# Designing a minibinder for an ASCH domain-containing protein

The target is an ASCH domain-containing protein from Hyphomicrobiales.

Target sequence: MLIKREILERIKCGEIKLQFRRWRRRTIRPGGTLKTAVGMLQIGAITPTSADLVTDADARDAGFADRADFLRWLDMMKPGELDRIEVSYLGEDPRIALRMDTNFDNAALAQISHALDKIDSGAYPGWSRDVLALIAERPGERAEALAEAVAMEKAAFKPRVRLLKELGLTESLDTGYRLSPRGQAVFDRIAK

Starting binder: DNMTPLEMQFYLEEMLEYFMDEYEETGDHDPFLAFIGEMDGKGVDEELLDQKHSQFVDFMMAQ

A model of the two together, with the target as the first chain:
Amino acid sequence: MLIKREILERIKCGEIKLQFRRWRRRTIRPGGTLKTAVGMLQIGAITPTSADLVTDADARDAGFADRADFLRWLDMMKPGELDRIEVSYLGEDPRIALRMDTNFDNAALAQISHALDKIDSGAYPGWSRDVLALIAERPGERAEALAEAVAMEKAAFKPRVRLLKELGLTESLDTGYRLSPRGQAVFDRIAK
Amino acid sequence: DNMTPLEMQFYLEEMLEYFMDEYEETGDHDPFLAFIGEMDGKGVDEELLDQKHSQFVDFMMAQ
């Protein structure tokens, strides 16, 4: 479920309490969470509904002026099942704390290694460990230069560094990247 | 190319549905990463791409 920043800020302050989506499949789960630009959102109940059942109050709780405004917006979406989704602000992005977590035992290291193996599949075998090493050696260098060093196109490189960021192993700088404290500790353990 | 910001938001949402379905069938995340790289190269809002990327990764890791 994709939410633009203006709406995210209004969810964070409590003004917006609902989201509506028409989709072929749900991209979220009841009770799940979303990491966003403003922090973590809590997903509450997901209730199947229809345009006829959406009230002016529901539309306003979703950030529309009224039901008519909601319907104009809904007409721009593809056909599908309509869900009424409860949303609230949960707190700070958990990746901030994860990047600082250097206290992991061998079982946790095995889980991290498994995640690295899972993302290593495809056109660039073993890329995750090579890219960790590269960022460790060349912090703050431009993505284009780093991509060239590992024989990747920039368009393939940047999304892959984002995978490492999701694991809490890298941080984006104004230019380039650095290993997080966690990323350095993992790299030191796997480099032997 | 002629998409409004709102149309781009709907398109990215539809593509996430598609790539979740494809990953469930194939176990291959490379097509999603190629899509994100293409959108980034076209100058799509990085906050939207980061949100979409994070959501796909959470989904992938839960499989």

Every structure and binding outcome here is a computed prediction, not a measurement.

## Trial 1

Will the target be bound less tightly after Q9Y?

Prediction: No, about equally tightly. In the binder's first helix, Q9 lies against target L2 and hydrogen-bonds to its backbone. Tyrosine gives up that bond but also reaches target I3, perhaps an even trade. The starting design remains the running best.

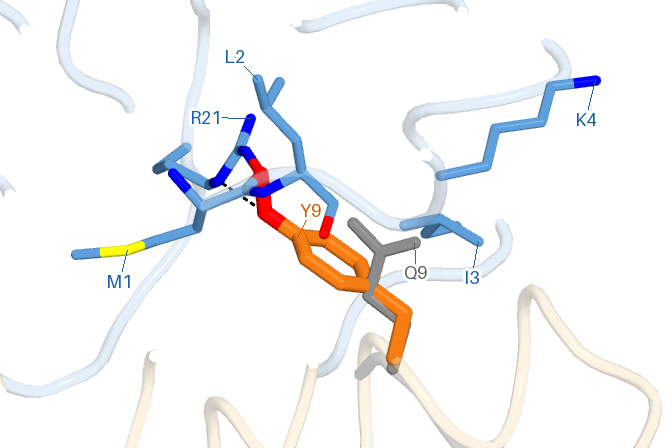
Q9Y beside target L2 and I3, with the old side chain gray, the new one orange and target residues blue. Dashes in these pictures mark polar contacts in a single prediction; a bond that most other predictions lack is treated as absent in the text.

## Trial 2

Does L48Y/Q55K/M60Q push affinity up or down?

Prediction: Far down. All three sit in the binder's third helix. L48 rests on target L2 and K4, whereas tyrosine only grazes L2. Q55 hydrogen-bonds to target M1 and T27 and touches L34, while lysine just brushes T27. Position 60 keeps its backbone bond to target K118, so the other two edits are likelier culprits. None is kept.

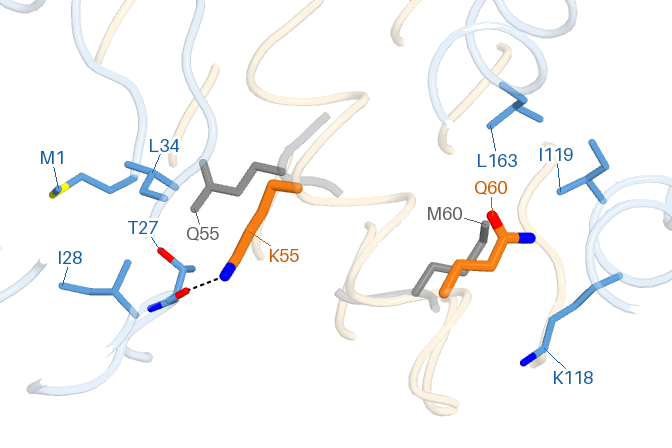
Q55K and M60Q with target M1, T27, L34 and K118.

## Trial 3

How would you characterise the binding outcome of E17L/L33F/Q55L?

Prediction: Greatly impaired binding. Binder E17 pairs with target K78 and hydrogen-bonds to the R24 backbone, and leucine can do neither. In the second helix, F33 keeps target P159 and L163 but loses R160. L55 still touches target M1 and L34, without glutamine's hydrogen bonds. Losing polar anchors plausibly explains the drop, and the edits are discarded.

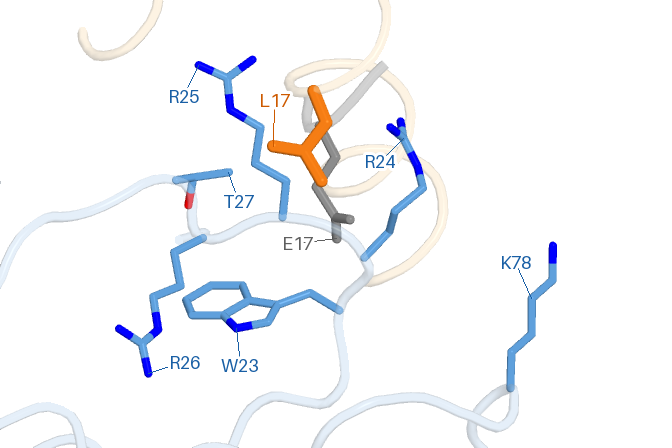
E17L among target W23, R24, R25, T27 and K78.

## Trial 4

Should you expect E14K/D50E/V57I to leave binding intact or change it?

Prediction: Leave it roughly intact. Binder position 14 swaps contact with target K78 for a hydrogen bond to the R22 backbone. E50 preserves the salt bridge to target R162, and I57 adds target L163 to its contact with E166. Several contacts with target L2 fade, possibly offsetting the gains. The running best stands.

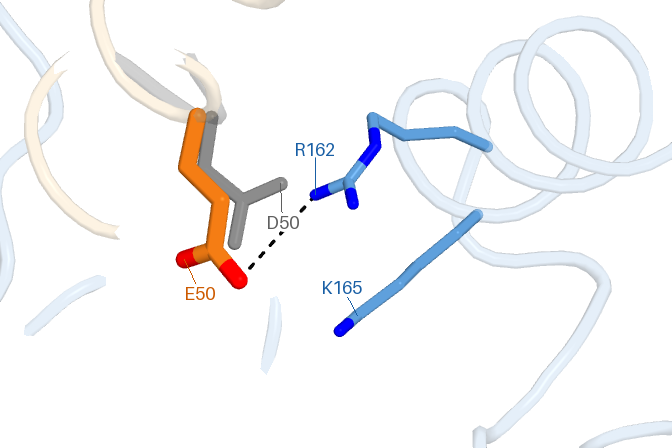
D50E near target R162 and K165.

## Trial 5

What happens to binding with H53F?

Prediction: It improves. In the binder's third helix, H53 lies against target R162 and L163 and hydrogen-bonds to the P159 backbone. Phenylalanine keeps the packing and forfeits the bond. A nonpolar ring probably suits the leucine and the arginine's hydrocarbon stem better, although the contacts alone show no gain at this position. H53F joins the running best.

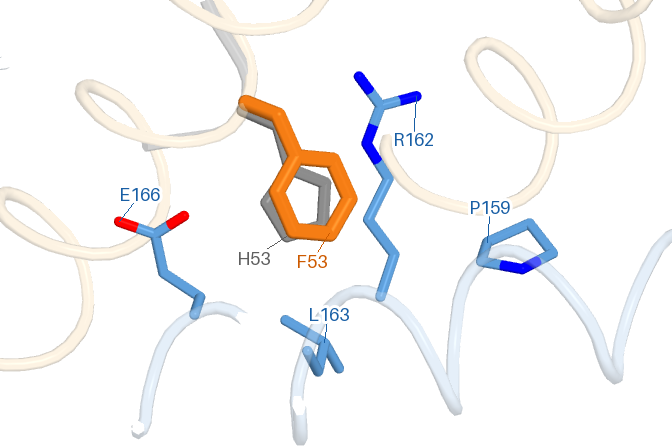
H53F against target P159, R162 and L163.

## Trial 6

Will the target be bound less tightly after I36V?

Prediction: No, about as tightly as before. Both side chains reach from the binder's second helix to target P159, so isoleucine's extra carbon seems dispensable. The running best keeps I36.

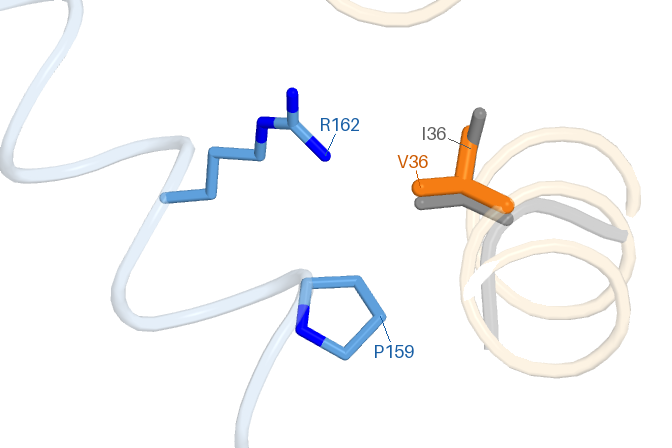
I36V beside target P159 and R162.

## Trial 7

Does E13K/D30W/M61L push affinity up or down?

Prediction: Sharply down. Binder E13 loses its salt bridge to target R21 and its bond to the L2 backbone, with lysine turning to R22 and W23. D30 bridges to target R160 and bonds to the A123 backbone, whereas tryptophan merely leans on A156 and R160. Position 61 loosens its contact with target A115. Removing two acids that face arginines may be the cost. All three edits are dropped.

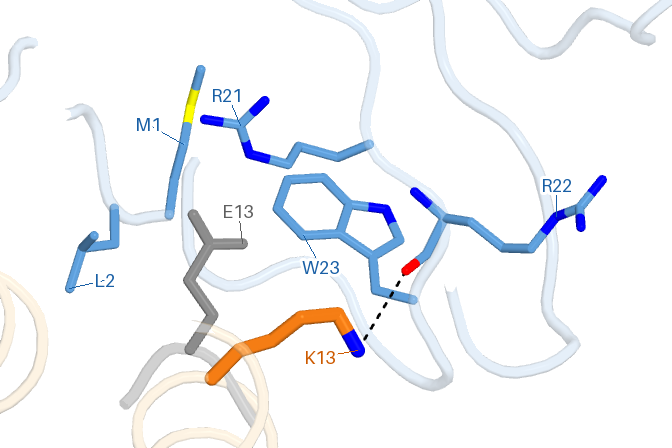
E13K near target L2, R21, R22 and W23.

## Trial 8

How would you characterise the binding outcome of F10M?

Prediction: Essentially unchanged binding. Binder F10 covers a hydrophobic patch of target W73, M76 and M77. Methionine holds only M77, which suggests that full coverage is not essential. F10 stays.

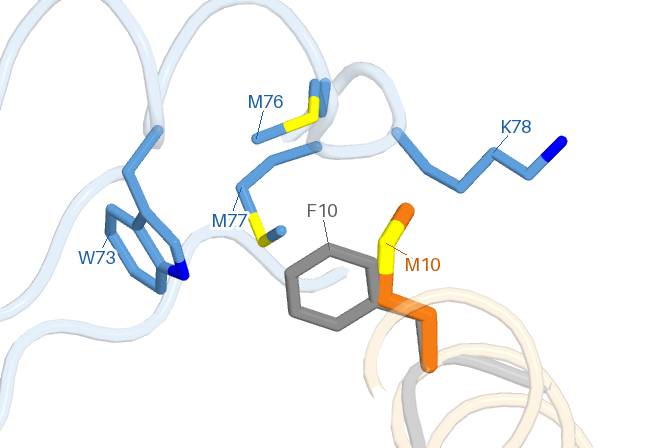
F10M at target W73, M76 and M77.

## Trial 9

Should you expect E17Y/L49V/Q51G to leave binding intact or change it?

Prediction: Change it, for the worse. Binder Y17 shifts toward target R26 and T27, giving up W23, the R24 backbone bond and the K78 salt bridge. Glycine removes Q51's bond to the target I3 backbone and its contact with T36. Position 49 hardly meets the target either way, so suspicion falls on the other two. Nothing is carried forward.

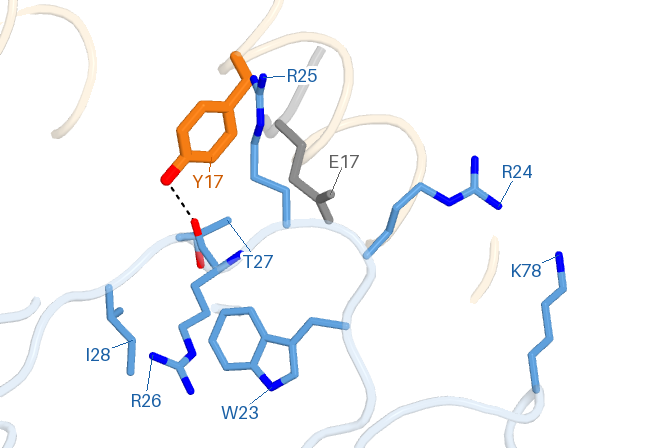
E17Y along target W23 to T27, with K78.

## Trial 10

What happens to binding with H29K/E47D/V57N?

Prediction: It strengthens. Binder H29 touches target I119 and bonds to its backbone. The longer, flexible lysine keeps both contacts, adds hydrogen bonds to target S121 and lies against L163. D47 retains the salt bridge to target R5, and N57 still meets target E166. K29 is the most visible gain, but it is not tested alone. All three enter the running best.

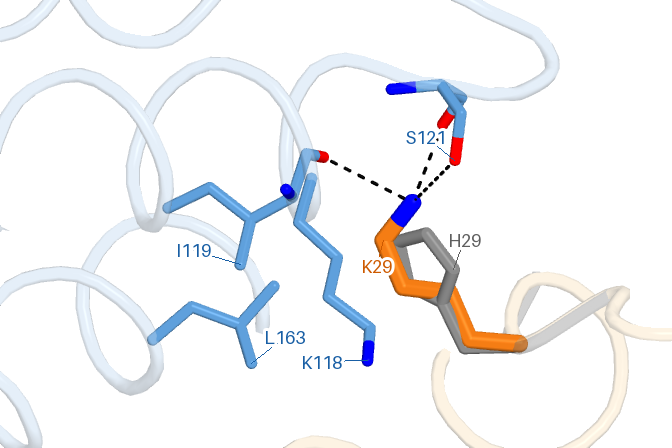
H29K with target I119, S121 and L163.

## Trial 11

Will the target be bound less tightly after Y18F/D40E/K52L?

Prediction: No, more tightly. Binder position 18 only skims target R24, before and after. The longer acid at 40 moves its salt bridge from target K158 to R162. L52 touches target L2 as lysine did, now pairing leucine with leucine and removing a positive charge near a basic surface. Either of the last two edits could help, and all three are kept.

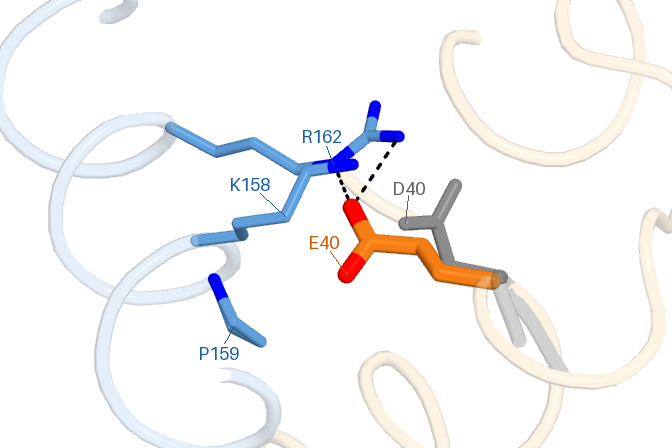
D40E near target K158 and R162.

## Trial 12

Does L6K/E13Y/S54N push affinity up or down?

Prediction: Down. Binder L6 rests on target W73 and M76, but lysine keeps only M76 and brings a charge to a hydrophobic patch. Y13 still touches target L2, losing the backbone bond and the R21 salt bridge. Position 54 stays marginal. The first two edits are the plausible causes, and the running best is unchanged.

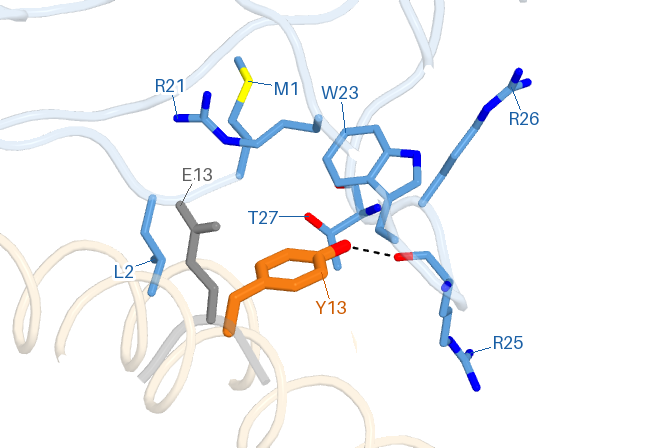
E13Y near target M1, L2 and R21.

## Trial 13

How would you characterise the binding outcome of E14Q?

Prediction: Much the same binding. Glutamine stays against target K78 without binder E14's salt bridge, so that charge pair appears to contribute little. E14 is retained.

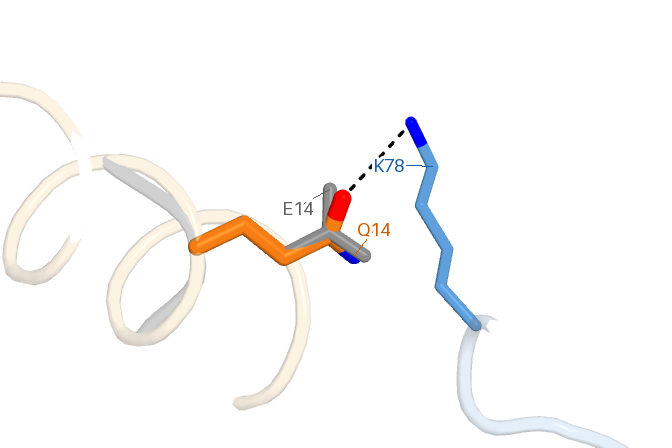
E14Q beside target K78.

## Trial 14

Should you expect E13L/E14Q/Q55W to leave binding intact or change it?

Prediction: Change it, much for the worse. Binder L13 keeps only its packing on target L2, and Q14 has no stable partner. W55 lies against target M1, L2 and L34 but loses the M1 backbone bond. Binder F10 also slips off target W73 and M76. Since E14Q alone is tolerated, the other edits look more responsible, perhaps through tryptophan's bulk. The set is rejected.

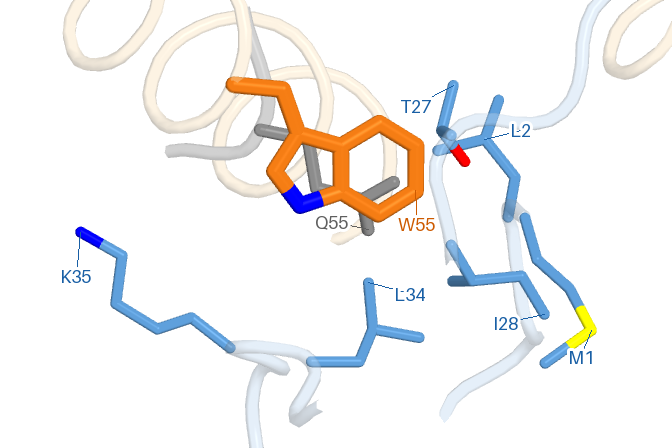
Q55W among target M1, L2, T27 and L34.

## Trial 15

What happens to binding with E14F/M20Q/S54V?

Prediction: It weakens. Binder F14 touches target K78 without a salt bridge, a loss already tolerated with glutamine. Q20 keeps target R25 and T27 and adds a hydrogen bond to R25, while V54 gains contact with target K35. These local changes do not explain the decline, though binder K29 and E40 lose bonds to target S121 and R162 respectively. The running best stands.

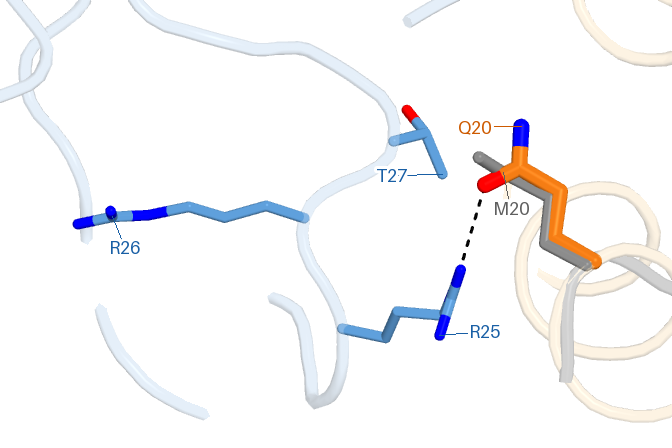
M20Q beside target R25 and T27.

## Trial 16

Will the target be bound less tightly after E13V?

Prediction: No, about equally tightly. Valine touches target L2 but lacks binder E13's backbone bond and its salt bridge to target R21. Those interactions therefore seem expendable, and their loss alone probably does not explain trials 7, 12 and 14. E13 stays.

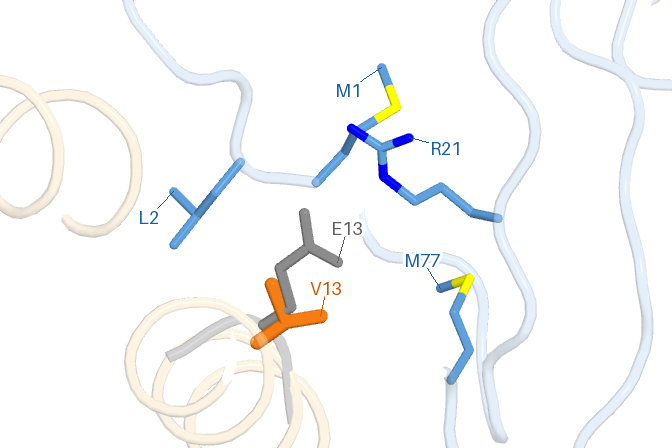
E13V near target M1, L2 and R21.

## What the target wants from a binder

The overall best design comes from trial 11 and carries Y18F/H29K/D40E/E47D/K52L/H53F/V57N. It is predicted to bind far better than the start, with a confidently modelled interface.

Final binder: DNMTPLEMQFYLEEMLEFFMDEYEETGDKDPFLAFIGEMEGKGVDEDLLDQLFSQFNDFMMAQ

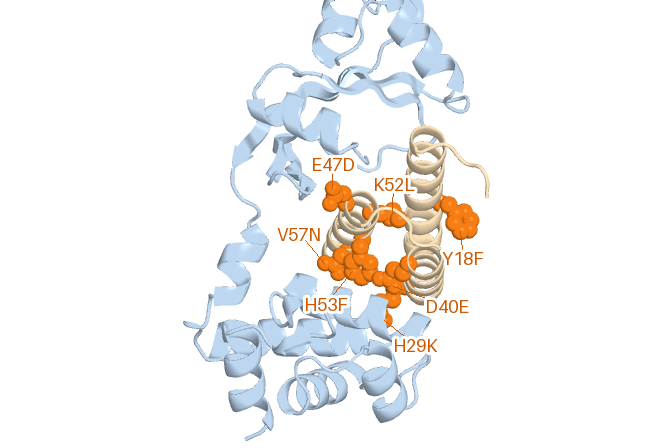
The final complex, with the target pale blue, the binder pale orange and side chains that differ from the start as orange spheres.

The predictions favor acids facing the target's many basic residues. Binder D21 and E24 meet target R25, D30 meets R160, E40 and E46 meet R162, D47 meets R5, and D58 meets K35. Not every charge pair matters, since binder E13 and E14 can each be neutralised with little predicted effect.

They also favor nonpolar side chains on the target's hydrophobic patches: binder L6 and F10 at target W73 and M76, L52 at target L2, and L33, I36 and F53 along the target helix bearing P159 and L163. F53 is the only improvement isolated by a single edit, while positions 10 and 36 tolerate methionine and valine respectively.

Hydrogen bonds to exposed target backbone complete the modelled interface, through binder E17, K29, Q51 and Q55. Every trial replacing E17 or Q55 fares worse, though always alongside other edits. With that caveat, the predictions argue against trading these polar anchors for hydrophobic side chains, putting lysine at binder position 6 or 55, or removing the acid at 30.